# Mutating a minibinder against a rhodanese-like protein

The starting design is a 94-residue minibinder that rests mainly on its third helix, with help from its second. Its target is a rhodanese-like domain-containing protein from Paracoccaceae. Every structure and outcome here is computed, and none is measured.

Target sequence: MRMAHGRRVSALGLAASSVLLATSRLHVQARTIWSAGEAYDALLADRARVIDIRSREDWLETGVGARIWPISMHEDRFLDRVFATKTLTRDRTVGLICATGGRSGSVMPALQRAGCDGYADISEGMLGSRRRTGWLAAGMPVVSLGAAITSLPEELS

Starting binder: MEDFDYGDEDFNRVFRLFRRLFQYADDDEDDEEELERLMSKVFSLMAALMSKKDSGEDESKEDVQKKRFRKDMLQIYMEELKKWFRRRRRRRRR

A model of the two together, with the target as the first chain:
């Protein structure tokens, strides 16, 4: 069966689609690096979930940021848990935080190269660095590791 | 698309690397624990990549994304291993 419609219909459809795709692509690249304060504001507004990818020893030493899930890149099932976090949170952004931004700064580009959208890097980390304040020094709240684990969804355990 | 299949040859190469690295750990229990955790991560990722179906089943977009991420994470862990090795060589003064 042949649909012989004029050039008008095809040209208009293609032009509109191209503009929408270009705009969507530019919009998707925004907001991939967050400060500690921005991350906490997003958590309070229920616009984000955040995972702390540090070791268990680090969590015991400092506590875990309030409303942050302890999911260590140094423990089993990290990759599955990262994907499960995004699935569980649907349209929310999943933030990554580590100690000083080194580890999250490696994991974030790997997610981006894989085409995994909806992640943000809290690049100043928990401890900060010479140029960055960090979660703790910025005065963002922490909880004990036990409290953080209690808040962890069963799917992510 | 890059080949994600890892075979017995790759596993044996990485296993031999870890055996050498445990020699550098000596009797330092903290170093042994760190190396064991890294080894667990690396072999877990390799096993997941080796167990991918060899059938002609269609891969979803999500499956391709997960495979790419797993491959990149394996490289990240291997780089951490290299850093661990360089630190140990400096400390041991051999």
């Amino acid at each position: 069966m042949r649909m012989a419609h004029g050039r008008r219909v095809s040209a208009l459809g293609l032009a509109a689609s191209s503009v929408l795709l270009a705009t969507s692509r530019l919009h998707v690249q925004a907001r991939t690096i967050w400060s500690a304060g921005e991350a906490y504001d997003a958590l309070l507004a229920d616009r984000a979930r955040v995972i702390d990818i540090r070791s268990r020893e680090d969590w015991l030493e400092t506590g875990v940021g309030a409303r942050i899930w302890p999911i260590s890149m140094h423990e089993d099932r990290f990759l599955d848990r990262v994907f499960a976090t995004k699935t569980l949170t649907r349209d929310r952004t999943v933030g990554l935080i580590c100690a000083t931004g080194g580890r999250s700064g490696s994991v974030m580009p790997a997610l981006q190269r894989a085409g995994c959208d909806g992640y943000a890097d809290i690049s100043e980390g928990m401890l900060g660095s010479r140029r960055r304040t960090g979660w703790l020094a910025a005065g963002m709240p922490v909880v004990s590791l036990g409290a953080a684990i209690t808040s962890l969804p069963e799917e992510l355990s | 698309m890059e080949d994600f299949d890892y075979g017995d040859e790759d596993f044996n190469r990485v296993f031999r690397l870890f055996r050498r690295l445990f020699q550098y750990a000596d009797d330092d229990e903290d170093d042994e624990e760190e190396l064991e955790r890294l080894m667990s991560k690396v072999f877990s990722l390799m096993a997941a990549l080796m167990s991918k179906k060899d059938s002609g089943e269609d891969e979803s977009k999500e499956d391709v994304q997960k495979k790419r991420f797993r491959k990149d994470m394996l490289q990240i862990y291997m780089e951490e291993l290299k850093k661990w090795f360089r630190r140990r060589r400096r400390r041991r003064r051999r």

The binder's Phe69 and Met73 lie against a hydrophobic patch formed by the target's Phe78, Leu79, Phe83, Val107, Ala110 and Leu111, with salt bridges around the rim. Below, residues belong to the binder unless assigned to the target. Each mutant is built on, and compared with, the reference: the best design so far.

## Tyrosine in place of Leu45, arginine of Gln65, alanine of Met73, leucine of Ile76

Leu45, in helix 2, touches the target's Leu79. In helix 3, Gln65 hydrogen-bonds to the target's Gly115 backbone, Met73 meets its Phe78, Leu79 and Val107, and Ile76 its Ser106. With these mutations, predicted affinity falls sharply. No reliable binding mode emerges. Alanine may leave a cavity in the hydrophobic centre, though any of the mutations could contribute.

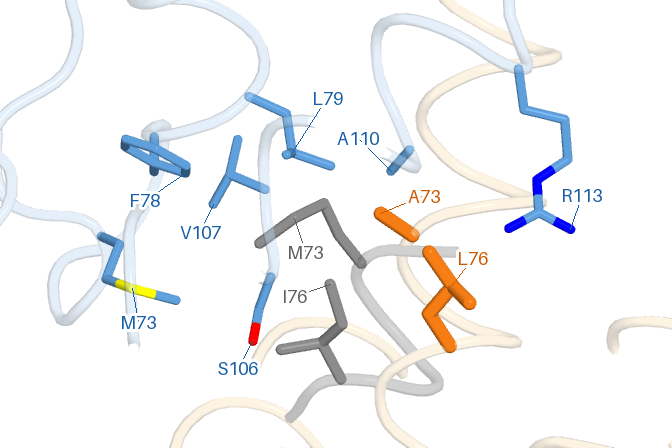
Alanine in place of Met73 and leucine of Ile76 near the target's Phe78, Leu79 and Ser106, with old side chains gray, new ones orange and target residues blue. In every panel, a dashed line is a polar contact in that particular model; only those that persist from model to model count as bonds in the text.

## Phenylalanine in place of Lys41, aspartate of Tyr77

Lys41 hydrogen-bonds to the backbone of the target's His74 and Glu75 and pairs with its Asp76. Tyr77 lies against the target's Met73 and bonds to its backbone. Judged against the reference, this mutant's modelled hold is looser. Neither replacement keeps a lasting contact, and the binder moves, separating Phe69 from the target's Phe83. Both old residues probably help anchor it to this target loop.

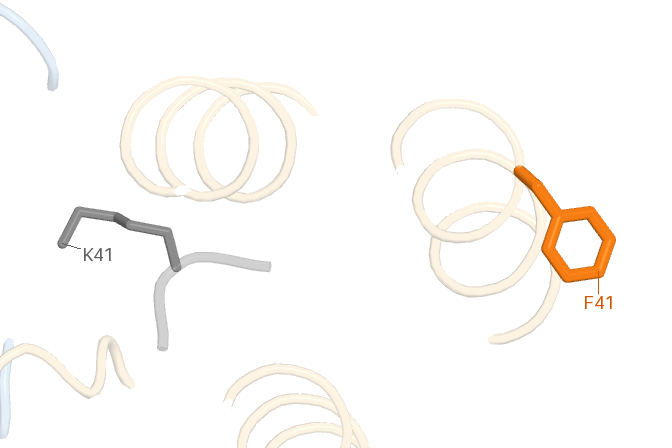
Phenylalanine in place of Lys41, old binder overlaid on the new pose, with no target residue near enough to draw.

## Leucine in place of Phe69, tyrosine of Arg70, histidine of Met73

Phe69 and Met73 cover the target's hydrophobic patch, while Arg70 touches its Leu79 and pairs with its Asp80. The mutant is expected to bind far less avidly than the reference. Its placement is uncertain. Leucine offers less surface and histidine more polarity, both plausibly unsuited to the patch.

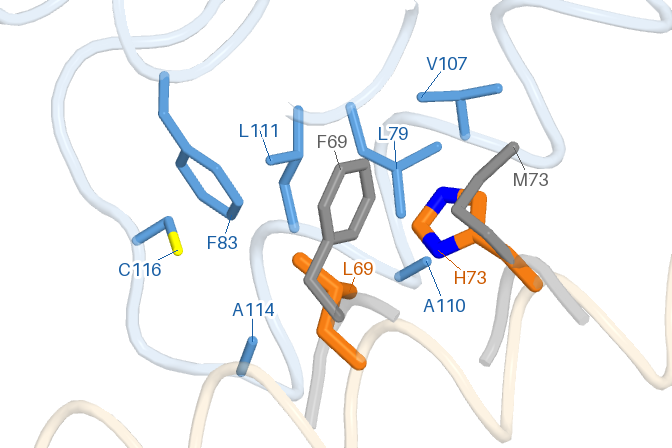
Leucine in place of Phe69 and histidine of Met73, overlaid on the earlier pose near the target's Leu79, Phe83 and Val107.

## Arginine in place of Lys66, methionine of Ile76

Lys66 leans on the target's Phe83, and Ile76 on its Ser106. Predicted affinity is much lower than the reference's. Both mutations look conservative, yet no convincing complex forms, so the contacts cannot explain the loss.

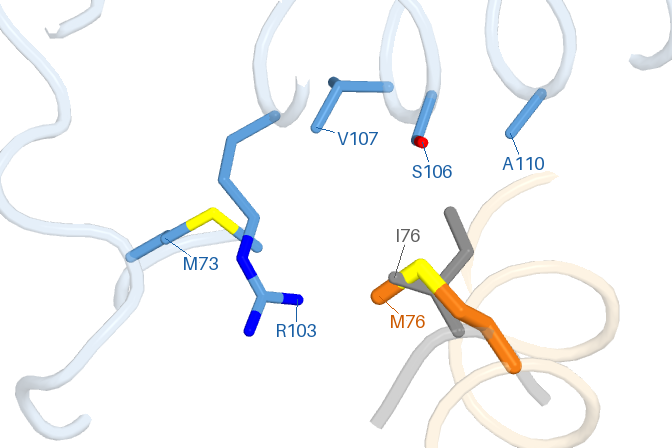
Methionine in place of Ile76, near the target's Ser106 and Val107.

## Lysine in place of Gln65, glutamate of Asp72, aspartate of Glu80

Gln65 bonds to the target's Gly115, Asp72 touches its Ala110 and pairs with its Arg113, and Glu80 has no regular partner. These mutations may render the binder more potent, the prediction suggests, and all are carried forward.

Lys65 keeps the backbone bond. Glu72 keeps its contacts and also lies along the target's Arg113, while Asp80 forms a salt bridge with the target's Arg103. Acids of suitable length probably match these arginines better, although no mutation is tested alone.

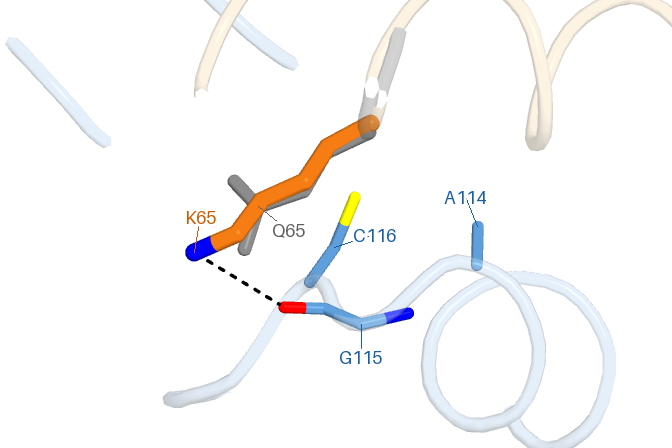
Lysine in place of Gln65, beside the target's Ala114, Gly115 and Cys116.

## Methionine in place of Lys66 and of Arg70

Lys66 touches the target's Phe83; Arg70 touches its Leu79 and pairs with its Asp80. Seemingly, this mutant's computed affinity is higher, and it becomes the reference.

Both methionines reach the target's Leu79, and Met66 also covers its Phe83. Lys65 trades its hydrogen bond for contact with the target's Phe83 and Cys116. Uncharged, flexible chains on this greasy surface apparently outweigh the lost salt bridge.

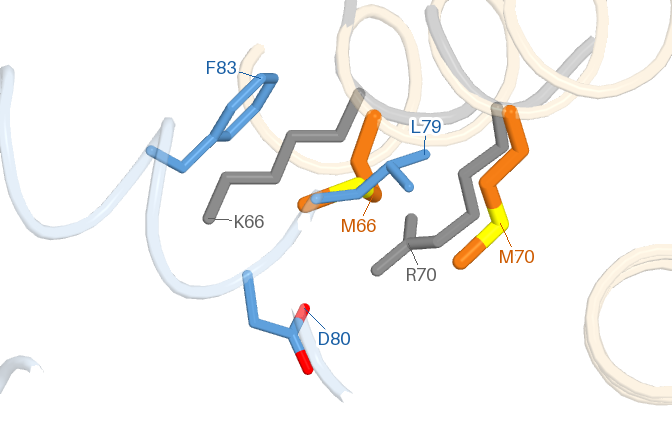
Methionine in place of Lys66 and Arg70, near the target's Leu79, Asp80 and Phe83.

## Isoleucine in place of Glu62, leucine of Arg68, tyrosine of Met70, lysine of Met73

These helix 3 residues touch, respectively, the target's Phe83, Ala114, Leu79 and hydrophobic centre. With the mutations, predicted affinity drops steeply. The binder finds no dependable position. Burying lysine's charge at 73 is one likely cost.

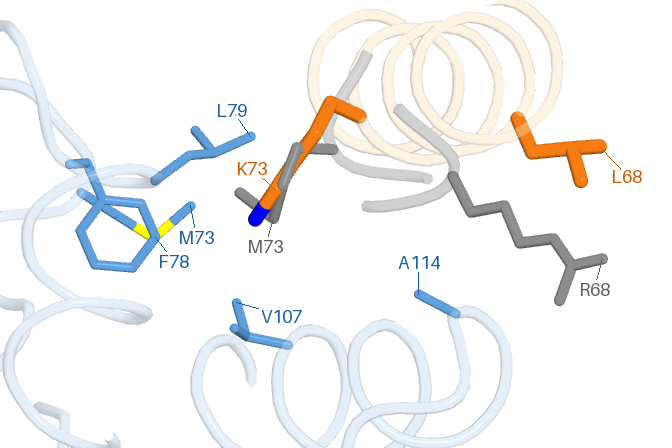
Lysine in place of Met73 and leucine of Arg68, overlaid on the earlier pose near the target's Phe78, Val107 and Ala114.

## Glutamine in place of Arg19, leucine of Phe43, alanine of Met78

These residues, one per helix, make no lasting contact with the target. Against the reference, the modelled hold is neither appreciably firmer nor looser. The replacements also stay clear of the target, which probably explains the indifference. The reference stands.

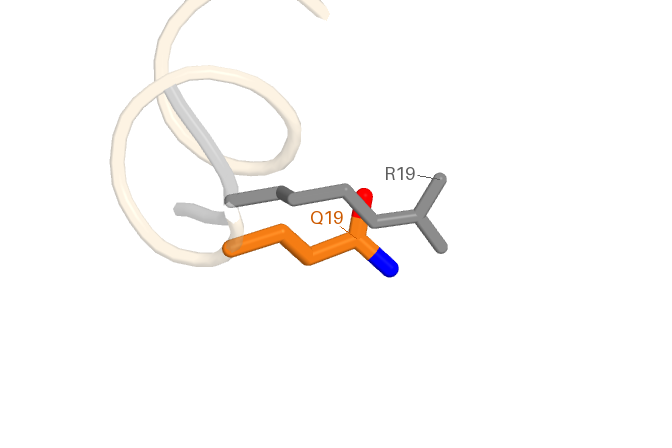
Glutamine in place of Arg19, old binder overlaid on the new pose, with no target residue near enough to draw.

## Serine in place of Lys65, phenylalanine of Met66, methionine of Phe69, lysine of Met73

Lys65 meets the target's Phe83, Gly115 and Cys116, and the others cover its hydrophobic patch, Phe69 now reaching its Val82. This mutant should, by prediction, bind far less avidly. No trustworthy arrangement results, plausibly because the centre loses an aromatic ring and gains a charge.

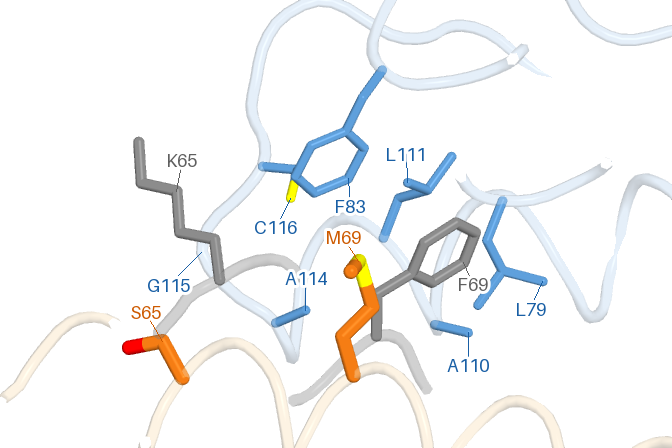
Methionine in place of Phe69 and serine of Lys65, overlaid on the earlier pose near the target's Phe83, Leu111 and Gly115.

## Methionine in place of Lys65, phenylalanine of Met73, aspartate of Ile76, glutamate of Asp80

Lys65 sits by the target's Gly115, Met73 and Ile76 share its Val107, and Asp80 pairs with its Arg103. Computed affinity comes out far below the reference's. The docking is unresolved. A rigid ring may not fit where methionine bends, and aspartate would put charge against the target's valine.

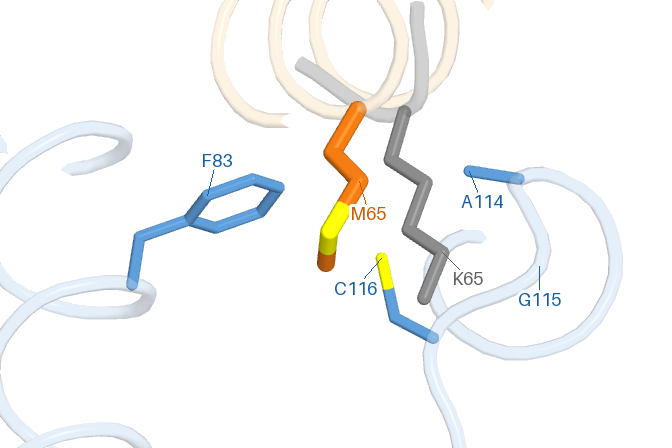
Methionine in place of Lys65, overlaid on the earlier pose near the target's Phe83, Gly115 and Cys116.

## Leucine in place of Phe69, valine of Glu72 and of Ile76, glutamate of Asp80

Phe69 spans the target's patch, Ile76 touches its Ser106 and Val107, and the acids pair with its Arg113 and Arg103. The mutations may render the binder much less potent, according to the model. No clear complex appears. Smaller hydrophobic side chains and the removal of an acid could all contribute.

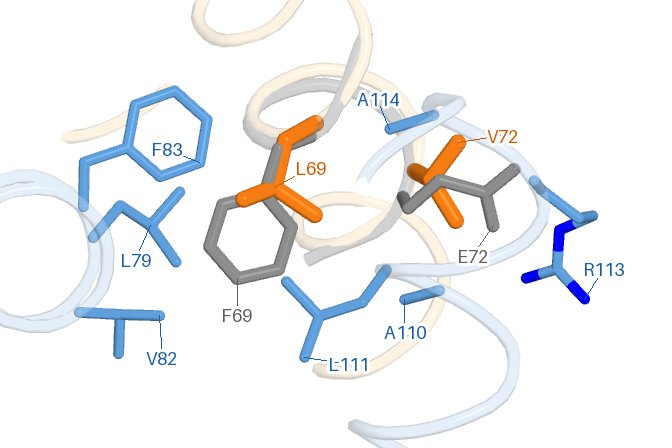
Leucine in place of Phe69 and valine of Glu72, near the target's Phe83, Ala110 and Arg113.

## Glutamate in place of Phe4, of Lys41 and of Asp80, glutamine of Arg68

Phe4, in the N-terminal loop, has no regular partner. Lys41 meets the target's His74 and Glu75, Arg68 its Ala114, and Asp80 its Arg103. The mutant's predicted affinity appears lower.

Gln68 still touches the target's Ala114, but none of the new glutamates engages. The binder repositions, bringing its Asp8 near the target's Asp80. Added negative charge probably suits this acidic stretch poorly, and the Arg103 bridge is gone.

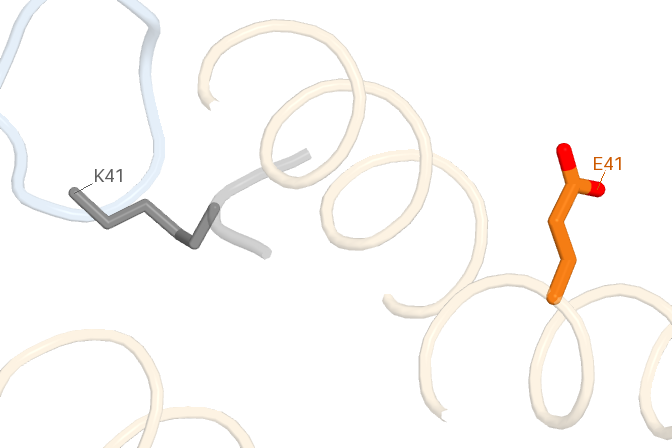
Glutamate in place of Lys41, old binder overlaid on the new pose, with no target residue near enough to draw.

## Valine in place of Leu45, arginine of Lys65, phenylalanine of Met73, glutamate of Tyr77

Leu45 and Met73 share the target's Leu79, Lys65 lies by its Gly115, and Tyr77 holds its Met73. With these mutations, modelled affinity plunges. The binder has no well-defined seat. Every replacement tried for its Met73 has accompanied a large predicted loss, suggesting a demanding fit, though always alongside other mutations.

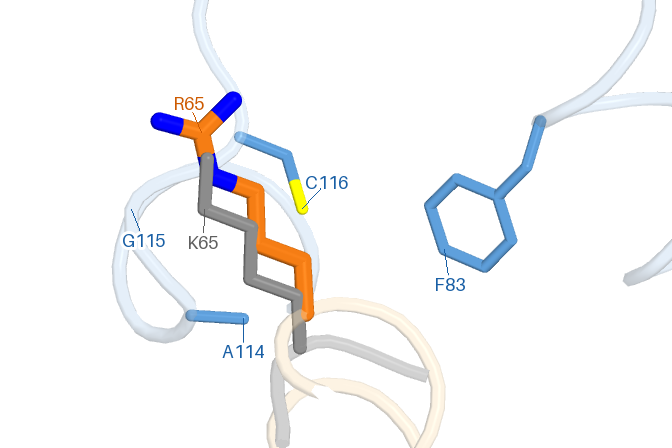
Arginine in place of Lys65, near the target's Phe83, Gly115 and Cys116.

## Lysine in place of Asp8 and of Asn12, glutamine of Arg19 and of Glu57

Asp8, Asn12 and Arg19 lie in helix 1 and Glu57 in a loop; none consistently touches the target. Judged against the reference, the predicted hold is firmer, and all four mutations are kept.

Lys8 pairs with the target's Asp80, and Lys12 rests against its Asp76. Tyr6 and Phe11 reach the target's Leu79, with Tyr6 also hydrogen-bonding to its Asp80, while Leu45 and Lys41 give up contacts. The glutamines touch nothing, so complementary charge from the lysines probably draws helix 1 in.

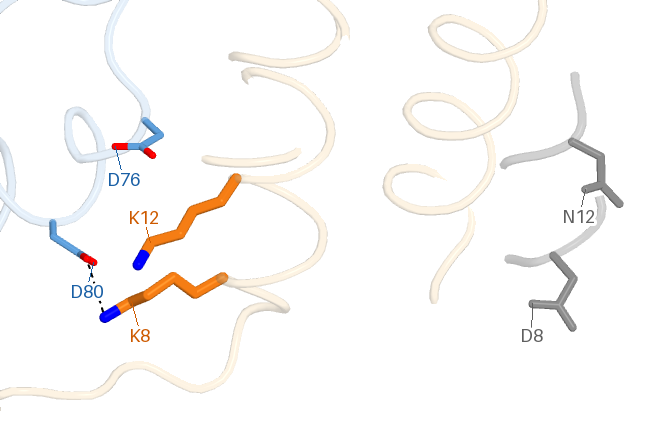
Lysine in place of Asp8 and Asn12, old binder overlaid on the new pose, by the target's Asp76 and Asp80.

## Leucine in place of Phe4, arginine of Glu72, methionine of Ile76, glutamate of Asp80

Phe4 now touches the target's Phe83. Ile76 meets its Ser106 and Val107, and the acids pair with its Arg113 and Arg103. The mutant is expected to bind much less avidly. Its position cannot be settled. Arg72 may repel the target's Arg113, and methionine at 76 again accompanies a large loss.

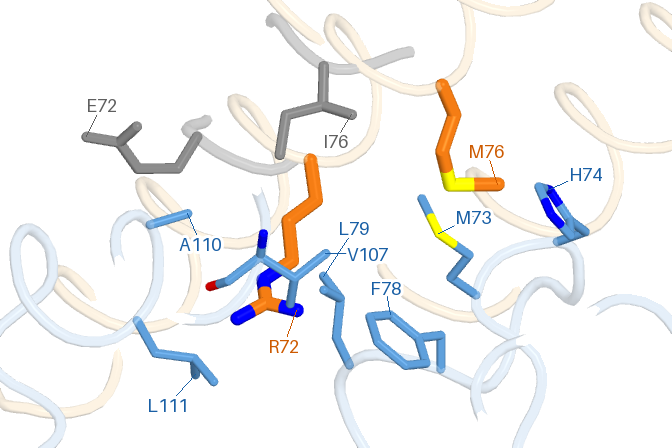
Methionine in place of Ile76 and arginine of Glu72, overlaid on the earlier pose near the target's Val107 and Ala110.

## Glutamine in place of Phe15 and of Arg68, phenylalanine of Trp84

Phe15 lies across the target's His74, Glu75 and Asp76, Arg68 touches its Ala114, and Trp84 has no partner. Computed affinity is lower than the reference's. Gln15 bonds to the target's Glu75 backbone but leaves its His74, Gln68 keeps its contact, and Phe84 makes none. The hydrogen bond may not repay the lost ring surface, but Gln68 could equally be responsible.

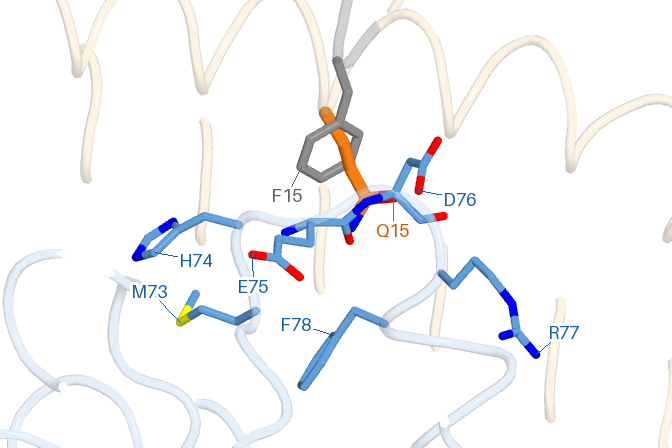
Glutamine in place of Phe15, beside the target's His74, Glu75 and Asp76.

## Glutamate in place of Phe4, tyrosine of Phe15, valine of Met39, glutamine of Arg68

Phe4 meets the target's Phe83, Phe15 its His74–Asp76 loop, and Arg68 its Ala114; Met39 is outside the interface. These mutations may leave the binder less potent, as modelled. Among the replacements, only Gln68 touches the target. Tyr6 and Lys8 let go while Lys41 and Leu45 return, suggesting that the N-terminal phenylalanines help seat helix 1.

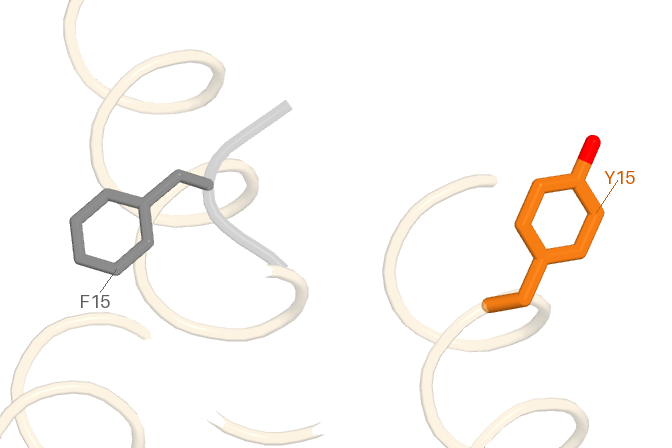
Tyrosine in place of Phe15, old binder overlaid on the new pose, with no target residue near enough to draw.

## Aspartate in place of Glu36, glutamine of Arg68

Glu36, in helix 2, has no target partner, and Arg68 touches the target's Ala114. Seemingly, predicted affinity is lower. Asp36 stays clear and Gln68 keeps the contact, so the contacts offer no explanation. Every Gln68 mutant fares worse, hinting that arginine's length or charge matters, though that mutation is never isolated.

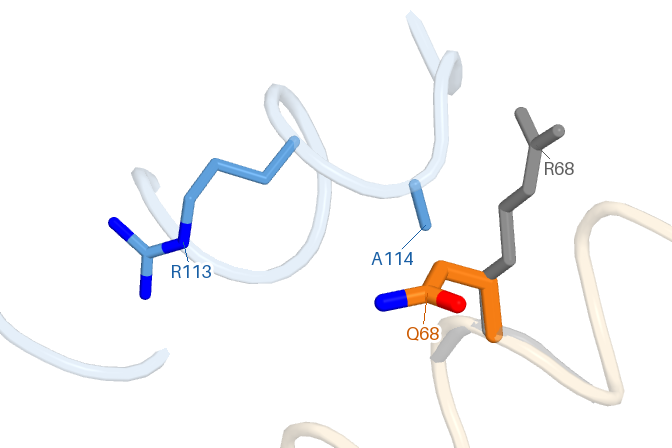
Glutamine in place of Arg68, near the target's Arg113 and Ala114.

## The final design

The best design carries Lys8, Lys12, Gln19, Gln57, Lys65, Met66, Met70, Glu72 and Asp80. It is predicted to bind far better than the start, through a confidently modelled interface.

Final binder: MEDFDYGKEDFKRVFRLFQRLFQYADDDEDDEEELERLMSKVFSLMAALMSKKDSGQDESKEDVKMKRFMKEMLQIYMEDLKKWFRRRRRRRRR

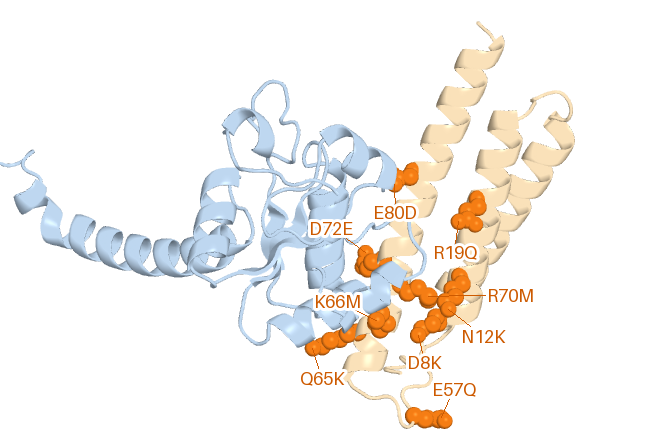
The final complex, target pale blue and binder pale orange, with side chains that differ from the start as orange spheres.

## What this target wants

The predictions favor a hydrophobic face on helix 3: an aromatic ring at 69, flexible methionines at 66, 70 and 73, and isoleucine at 76, covering the target's Phe78, Leu79, Phe83, Val107 and Leu111. At its edges they favor Lys65, Arg68 and Tyr77, the last bonding to the target's Met73 backbone.

Charges do best when they complement the rim: Glu72 and Asp80 for the target's Arg113 and Arg103, and Lys8 and Lys12 for its Asp80 and Asp76. The aromatic Phe4, Tyr6, Phe11 and Phe15 complete the N-terminal contact surface.

The predictions argue against shrinking or charging the hydrophobic centre, facing like charges across the rim, and assuming that conservative swaps at 69, 76 or 80 are harmless. Because the mutations come in groups, each single-position preference remains an inference.